# An antibody Fv against a bacterial zinc-binding protein

A helical glutamate, met by both chains of an antibody Fv, distinguished this site on a bacterial zinc-binding protein. Around it lay further glutamates, a stretch of helix rich in hydrocarbon, and a loop with exposed backbone.

Target sequence: MMEDNKENVCSAAPTLIFACSGAADVGAIADRAARKLTADGAGKMYCLAGIGGRVPGILKTTEEAEKILAIDGCPLDCTKLSLEEAGFTEFEHIKVTDLDLEKGKSPATDENIATVVQAMLLKLSD

Starting Fv: VH: QVQLVQSGAEVKKPGSSVKVSCKASGGTFSKITIHWVRQAPGQGLEWIGRIIISKDKTNYNQKFKGRATITADKSTSTAYMELSSLRSEDTAVYYCARGRVNYTGRLAYWGQGTLVTVSS VL: QIQLTQSPSSLSASVGDRVTITCSASSSIYFVYWYQQKPGKAPKAWIYYTSFLVSGVPSRFSGSGSGTDYTLTISSLQPEDFATYYCQQTYRGITTFGGGTKVEIK

Predicted structure:
């Protein structure tokens, strides 16, 4: 089996989830939404810091993913930009502040986390 | 099957332009990056530039800025590289190559090459 | 642009020899890719992210390095390994290749 001709590995590849996990409340929501999606079996949260650091094993696994989900807290788009700078061009992207959650006024409650989880689940069902 | 098929050999006069095509099959064209690399006789590989098709974004080797133009046509799944103001030192085999789907990094698949000869 | 300098530019070795070729970057980079090219043919992807072999590449090939210094090693040279090997890096969308190392079998 030729890796170059298959576009992916021999077995089912995971859906990988990256979150900005920034210090602001909306970053905490992004982080916890990624962890909730993982716990619910929608994908596996992966290490954004490894993307930023160009860690070879993390890049290799991300290259092999069936789908990449990116959750940013705010318009700085740290997750999106980190993935793009490392050479990843296509992923589903959600920004917490696009879901009527305002930076500085949106604590990481279960309700706010669920809002982001549901938005991402809709993109997965597409 | 991923496949890159290039246009045929060309003989050009100095000062003219050449446009080499690269038709991609076996994958989602809008999600790949096409690179252009040339190799003069007896010489090494020289990167010309790339196009990230989904973003319509190009990057060029500074040596070729102003002379090279890389484009893509999604409707035909074909990328193009045009090199203007040709000189004899532009005689080379021109390759297109692509990365894996959704990734711009390594050049995983290569076309067969197109010989461009520039002579009077 | 980051320059990659390969050495040696060419070498001759006997079947069974251990062969090491180097790729030095003008500034620190994260990793290199390696390609094998046989005469008259397009290059083939060979090693990626410094040390991972492309599927089908024989295990006698290995890659290593960090920072500015990278190597490709063939532990026991075989006749089919006659080829030119190129290293490559990409930084901020700009790709550069090393000058190549031609490996000839005695």
């Amino acid at each position: 089996m030729m890796e170059d001709n298959k576009e992916n590995v021999c077995s089912a590849a995971p859906t990988l989830i990256f979150a900005c996990s920034g210090a602001a409340d909306v970053g905490a929501i992004a982080d916890r939404a990624a962890r909730k999606l993982t716990a619910d079996g929608a994908g596996k949260m992966y290490c954004l810091a490894g993307i930023g650091g160009r860690v070879p094993g993390i890049l290799k696994t991300t290259e092999e993913a069936e789908k990449i989900l990116a959750i940013d807290g705010c318009p700085l788009d740290c997750t999106k930009l980190s993935l793009e700078e490392a050479g990843f061009t296509e992923f589903e992207h959600i920004k917490v502040t696009d879901l009527d959650l305002e930076k500085g006024k949106s604590p990481a409650t279960d309700e706010n986390i669920a809002t982001v989880v549901q938005a991402m689940l809709l993109k997965l069902s597409d | 099957q991923v496949q890159l098929v290039q246009s045929g050999a060309e003989v050009k006069k100095p000062g003219s332009s050449v446009k080499v095509s690269c038709k991609a099959s076996g994958g989602t064209f809008s999600k790949i990056t096409i690179h252009w690399v040339r190799q003069a006789p007896g010489q090494g590989l020289e990167w010309i530039g790339r196009i990230i098709i989904s973003k319509d974004k190009t990057n060029y080797n500074q040596k070729f800025k102003g002379r090279a133009t890389i484009t893509a046509d999604k409707s035909t799944s074909t990328a193009y590289m045009e090199l203007s103001s040709l000189r004899s030192e532009d005689t080379a085999v021109y390759y297109c190559a692509r990365g894996r789907v959704n990734y711009t990094g390594r050049l995983a698949y290569w076309g067969q090459g197109t010989l461009v000869t520039v002579s009077s | 642009q980051i320059q990659l300098t390969q050495s040696p530019s060419s070498l001759s070795a006997s079947v069974g020899d251990r062969v090491t070729i180097t790729c030095s970057a003008s500034s620190s980079i994260y990793f290199v890719y390696w390609y094998q090219q046989k005469p008259g043919k397009a290059p083939k992807a060979w090693i990626y992210y410094t040390s991972f072999l492309v599927s089908g590449v024989p295990s006698r090939f290995s890659g290593s390095g960090s920072g500015t210094d990278y190597t490709l090693t063939i532990s026991s040279l075989q006749p089919e390994d006659f080829a030119t090997y190129y290293c490559q890096q990409t930084y901020r969308g700009i790709t550069t290749f090393g000058g190549g190392t031609k490996v000839e079998i005695k």

Binder residues are marked HC (heavy chain) or LC (light chain) and numbered sequentially along each chain; unmarked residues belong to the target. The glutamate, E63, began in salt bridges with HC R100 and HC R106 of CDR-H3. That CDR also followed the target loop from G87 to E90, while LC aromatic rings covered R54, P56, L59 and K60. All structures and effects were computed, and none was measured in a laboratory. Each mutant was compared with the baseline, the best design up to that point.

## HC K31S + HC V101K

Built from the starting design, HC K31S + HC V101K was predicted to bind neither more strongly nor more weakly. Shortening HC 31 in CDR-H1 reduced its packing against E90 to a graze. In CDR-H3, valine had rested against E7 and hydrogen-bonded to it through its backbone, whereas lysine found no lasting partner. Those contacts appeared dispensable, and the baseline stood.

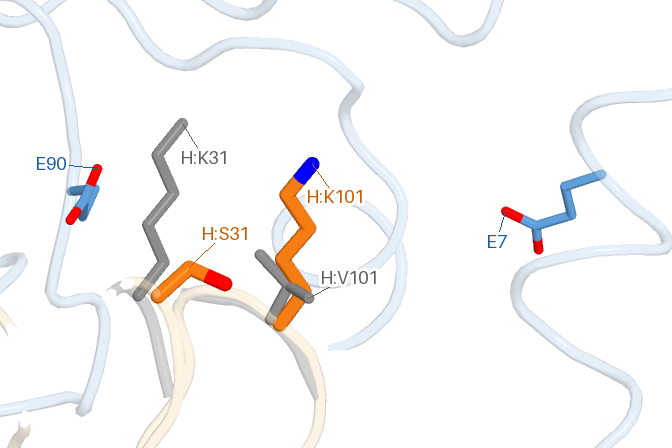
HC K31S + HC V101K, with old side chains in gray, new ones in orange, and target E7 and E90 in blue. Each close-up shows one of several predicted models, with close polar atoms joined by dashes; the text goes by what most predictions agree on, which may be fewer bonds.

## HC R98W + LC F52R

HC R98W + LC F52R greatly destabilized the modelled complex and was discarded. HC R98, at the base of CDR-H3, had formed a salt bridge with E7, and LC F52 in CDR-L2 had covered P56 and K60. The mutant could not be placed reliably. Either losing the ion pair or bringing a positive charge beside K60 might have been responsible.

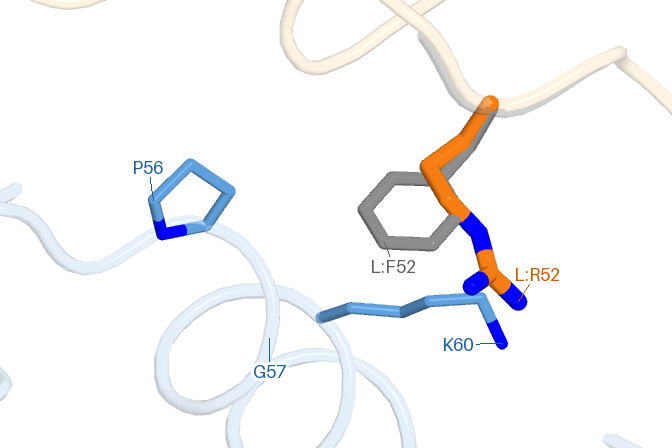
LC F52R laid onto the earlier design's pose, with target P56, G57 and K60.

## HC V101K + HC Y103H

For HC V101K + HC Y103H, the predicted consequence was a gain in binding, and this mutant became the baseline. Histidine kept the tyrosine's contacts with E63, G87 and F88 and added a hydrogen bond to the A86 backbone. HC 101 left E7 and only brushed A65 and E66. The Fv shifted, bringing HC T104 against T89 and LC F52 against G57, while HC N102 lost its hydrogen bonds to T89. Neither substitution could be credited alone.

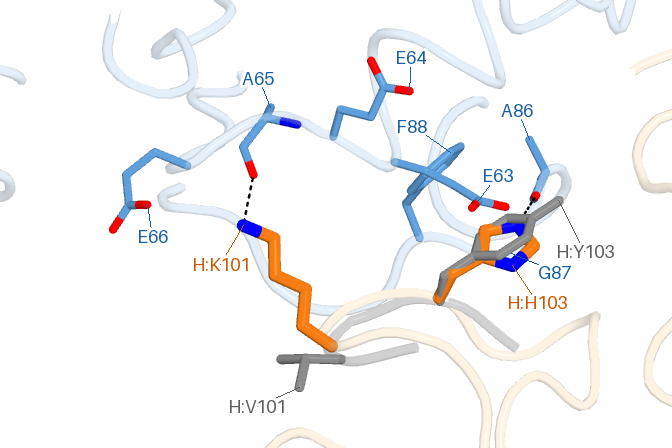
HC V101K + HC Y103H with target E63 to E66 and A86 to F88.

## HC R106Y

With HC R106Y, predicted affinity sank far below the baseline. This CDR-H3 arginine had paired with E63, and no dependable binding geometry emerged without it. A neutral, rigid phenol probably could not replace a flexible cation beside the carboxylate, and arginine was retained.

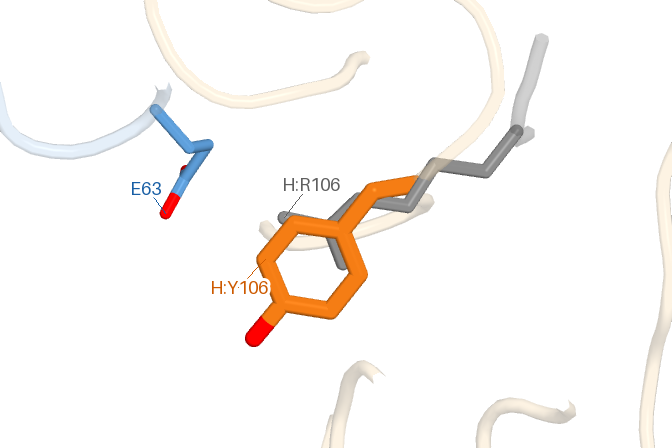
HC R106Y with target E63.

## HC H103K

Following HC H103K, computed binding was sharply reduced. Lysine still touched E63 and F88 and hydrogen-bonded to the A86 backbone, but lost contact with G87. Elsewhere, LC R92 gained a salt bridge with E85. These modest changes did not explain so large a loss, although they suggested that the A86 bond alone was insufficient.

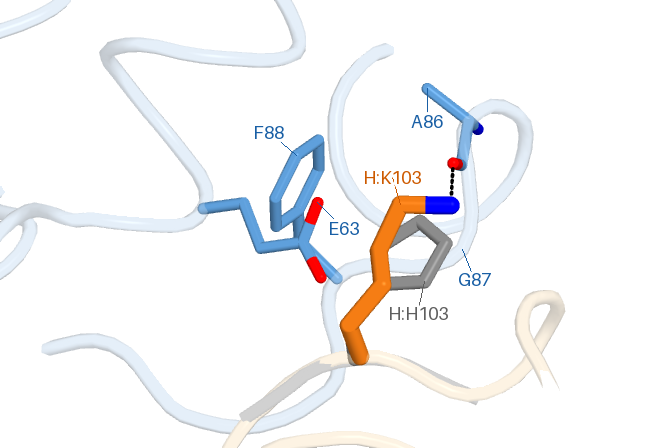
HC H103K with target E63, A86, G87 and F88.

## HC H103F

HC H103F was expected to lower affinity substantially. The phenyl ring lay against E63, G87 and F88, as the imidazole had, but offered no polar atom to A86. LC Y49 also parted from P56, and LC F52 from G57. An aromatic ring was apparently not enough at this position, and histidine stayed.

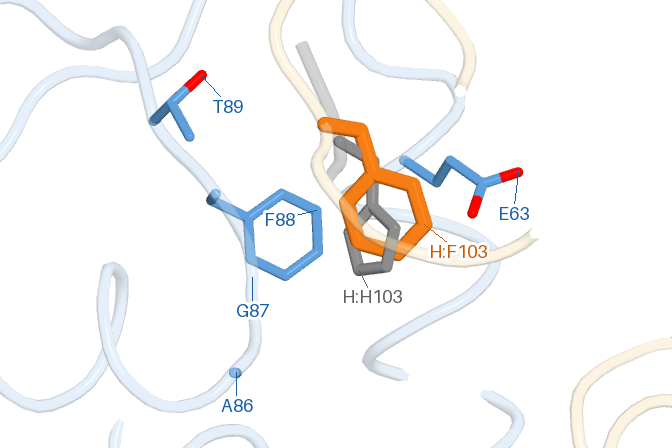
HC H103F with target E63 and A86 to T89.

## HC H103G

Made from the same baseline, HC H103G was predicted to be a much weaker binder. Glycine removed the side chain that had reached both E63 and the target loop, and the Fv found no convincing placement. Added backbone freedom may also have loosened CDR-H3.

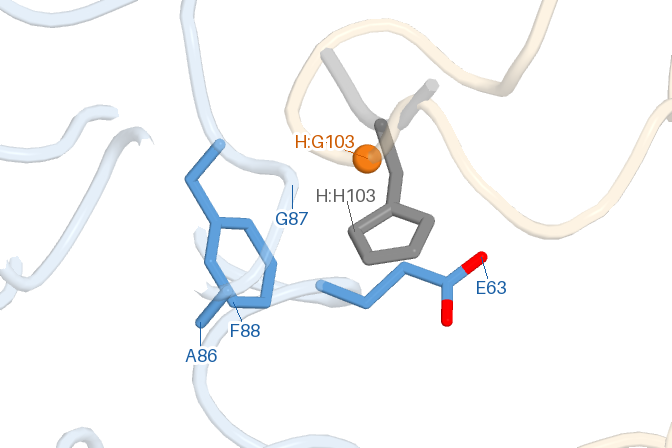
HC H103G with target E63 and A86 to F88.

## HC T104N

HC T104N left the stability of the modelled complex about unchanged and was not adopted. This CDR-H3 threonine had hydrogen-bonded to the G87 backbone through both its main chain and its hydroxyl. Asparagine kept the main-chain bond and lay against G87 and T89, but lost the side-chain bond. A restored backbone bond between HC N102 and T89 may have compensated.

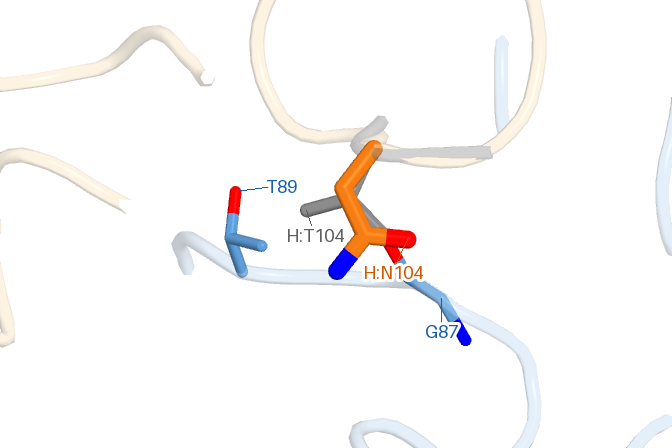
HC T104N with target G87 and T89.

## HC T104L

HC T104L brought a large predicted loss in complex formation. No trustworthy arrangement remained to show what became of the threonine's contacts with G87 and T89. Since asparagine had been tolerated, the exposed target backbone probably preferred a compact polar neighbor to a bulkier hydrocarbon.

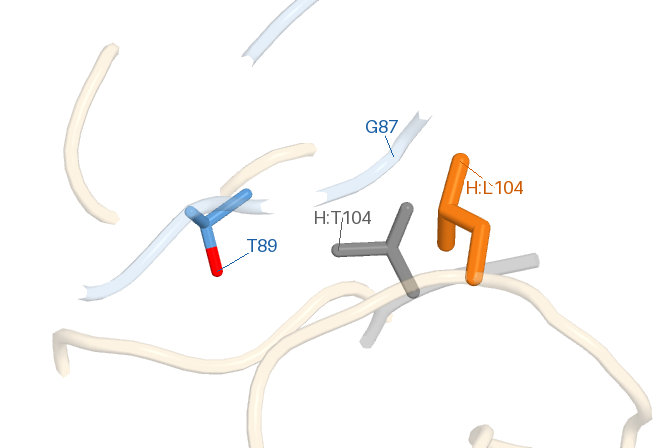
HC T104L with target G87 and T89.

## HC H103A + LC Y48K

The computed affinity of HC H103A + LC Y48K fell below the baseline. Alanine still touched E63 but no longer reached A86, G87 or F88. At framework position LC 48, lysine preserved the tyrosine's contact with K60 and added a salt bridge with E64, while HC N102 came against E63. The additions apparently failed to offset the losses, though the cost could not be assigned to either substitution.

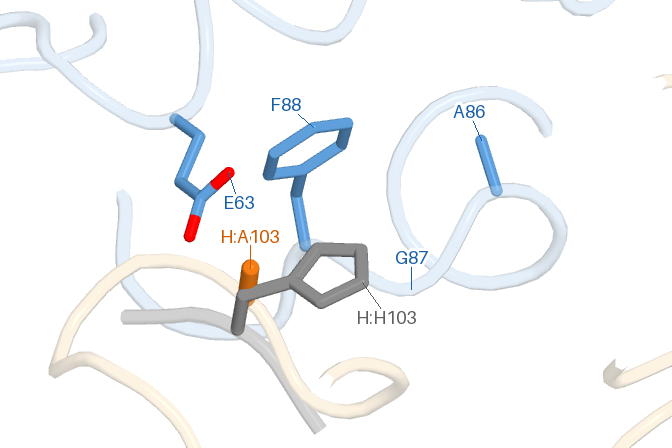
HC H103A with target E63, A86, G87 and F88.

## HC K101I

After HC K101I, predicted binding was essentially unaltered, so lysine stayed. Where lysine had skimmed A65 and E66, isoleucine recovered the original valine's packing and backbone hydrogen bond with E7. The Fv shifted, restoring the bonds from HC N102 to T89 and separating HC T104 from T89. This tolerance hinted that the earlier gain had owed more to HC Y103H than to HC V101K.

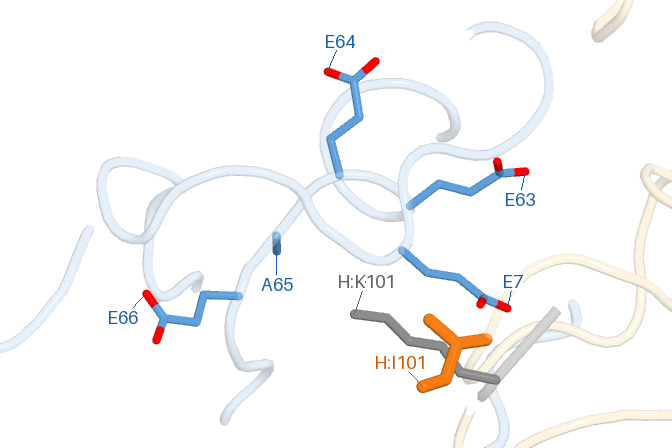
HC K101I with target E7 and E63 to E66.

## HC K101V + HC N102P + HC H103Y

HC K101V + HC N102P + HC H103Y was expected to weaken binding severely, and gave no credible docking geometry. The valine and tyrosine restored starting residues, so the mutant amounted to the starting design with proline replacing an asparagine that had touched E90. Proline restricts the backbone and lacks an amide hydrogen, which may have disrupted CDR-H3. However, the reversions also undid an earlier gain.

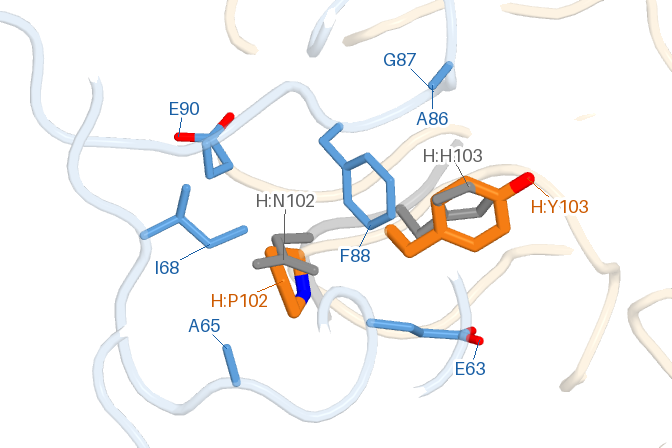
HC N102P + HC H103Y with target E63, A65, I68, A86 to F88, and E90.

## HC K55Y

The HC K55Y mutant was modelled as neither stronger nor weaker than the baseline, which was kept. In CDR-H2, tyrosine exchanged the salt bridge with E84 for a hydrogen bond and packing, and maintained contact with T89. Nearby, E90 gained a salt bridge with HC K31 and lost its hydrogen bond with HC S54. The exchanges seemed to balance.

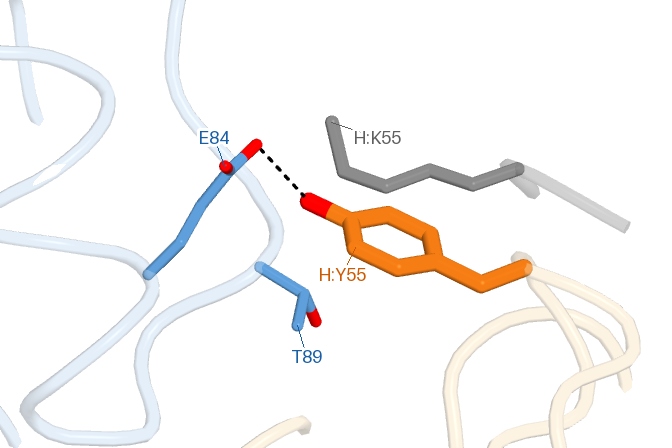
HC K55Y with target E84 and T89.

## HC K31S + LC S51I + LC Y91H

The computed effect of HC K31S + LC S51I + LC Y91H was a gain in binding, and all three entered the baseline. HC 31 gave up E90 and only grazed T89. LC 51 in CDR-L2, previously without a partner, just reached P56, while LC 91 in CDR-L3 made no persistent contact before or after. As the Fv shifted, HC N102 regained its hydrogen bonds to T89 and HC T104 lost its packing there. The contacts did not readily explain the improvement.

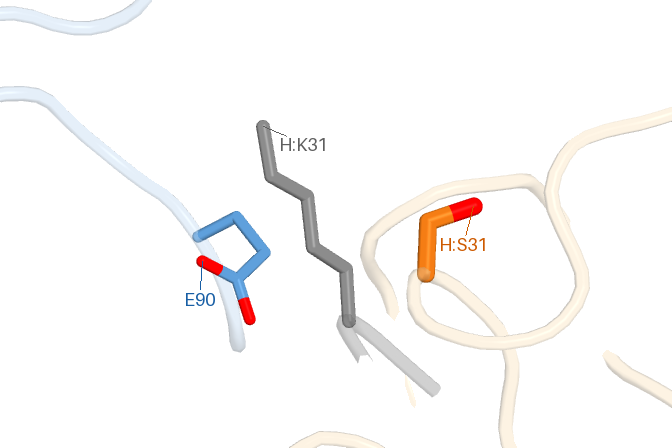
HC K31S with target E90.

## HC H103S

For HC H103S, the predicted result was stronger binding, and serine was carried forward. It relinquished the histidine's contacts with A86, G87 and F88, but stayed against E63 and hydrogen-bonded to it. The Fv moved again: HC N102 left T89 and E90 to bond with the E63 backbone, HC K101 bonded to the E66 backbone, and HC S31 met E90. A small hydroxyl-bearing side chain may have let CDR-H3 settle toward the helix while supplying a bond unavailable to glycine or alanine, although those were tried on an earlier baseline.

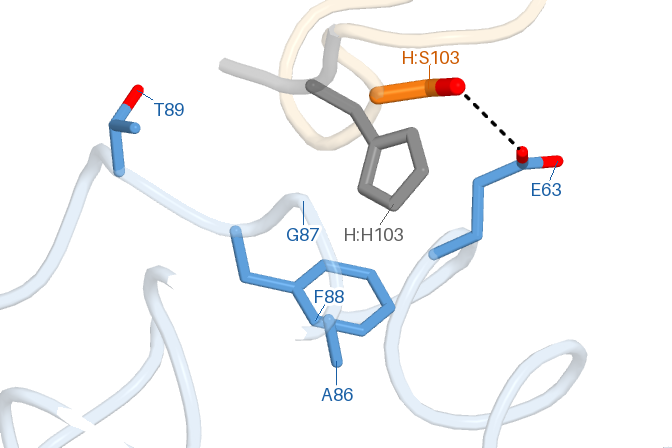
HC H103S with target E63 and A86 to T89.

## The resulting design and the target's preferences

The best design carried HC K31S + HC V101K + HC Y103S + LC S51I + LC Y91H. It was predicted to bind far better than the starting Fv, with moderate confidence in the modelled interface.

Final Fv: VH: QVQLVQSGAEVKKPGSSVKVSCKASGGTFSSITIHWVRQAPGQGLEWIGRIIISKDKTNYNQKFKGRATITADKSTSTAYMELSSLRSEDTAVYYCARGRKNSTGRLAYWGQGTLVTVSS VL: QIQLTQSPSSLSASVGDRVTITCSASSSIYFVYWYQQKPGKAPKAWIYYTIFLVSGVPSRFSGSGSGTDYTLTISSLQPEDFATYYCQQTHRGITTFGGGTKVEIK

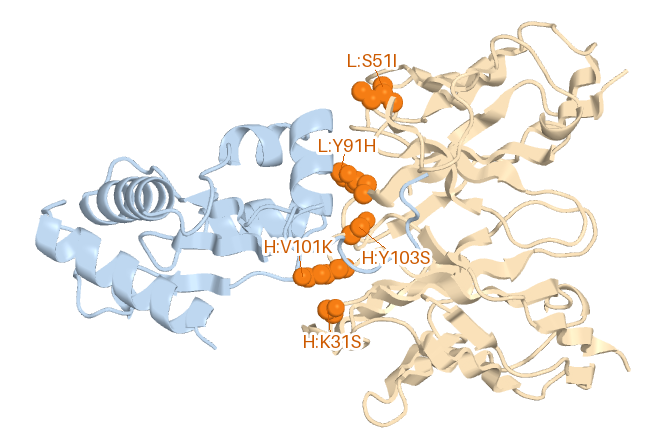
The whole final complex, with the target pale blue, the binder pale orange, and side chains that differ from the start as orange spheres.

The predictions favored surrounding E63 with cations and hydrogen-bond donors: arginines at HC 100 and HC 106, serine at HC 103, and asparagine at HC 102 for the backbone. They also favored a compact polar residue at HC 104, paired with the G87 main chain. Aromatics at LC 30, 31, 48, 49 and 52 covered the stretch from R54 to K60, and LC R92 paired with E85, though none was tested alone. HC 31, HC 55 and HC 101 appeared more tolerant.

The predictions disfavored tyrosine at HC 106, leucine at HC 104, and lysine, phenylalanine or glycine at HC 103. Proline at HC 102, tryptophan at HC 98, and cations in place of the rings at LC 48 or LC 52 also looked best avoided, though each was seen only alongside other substitutions.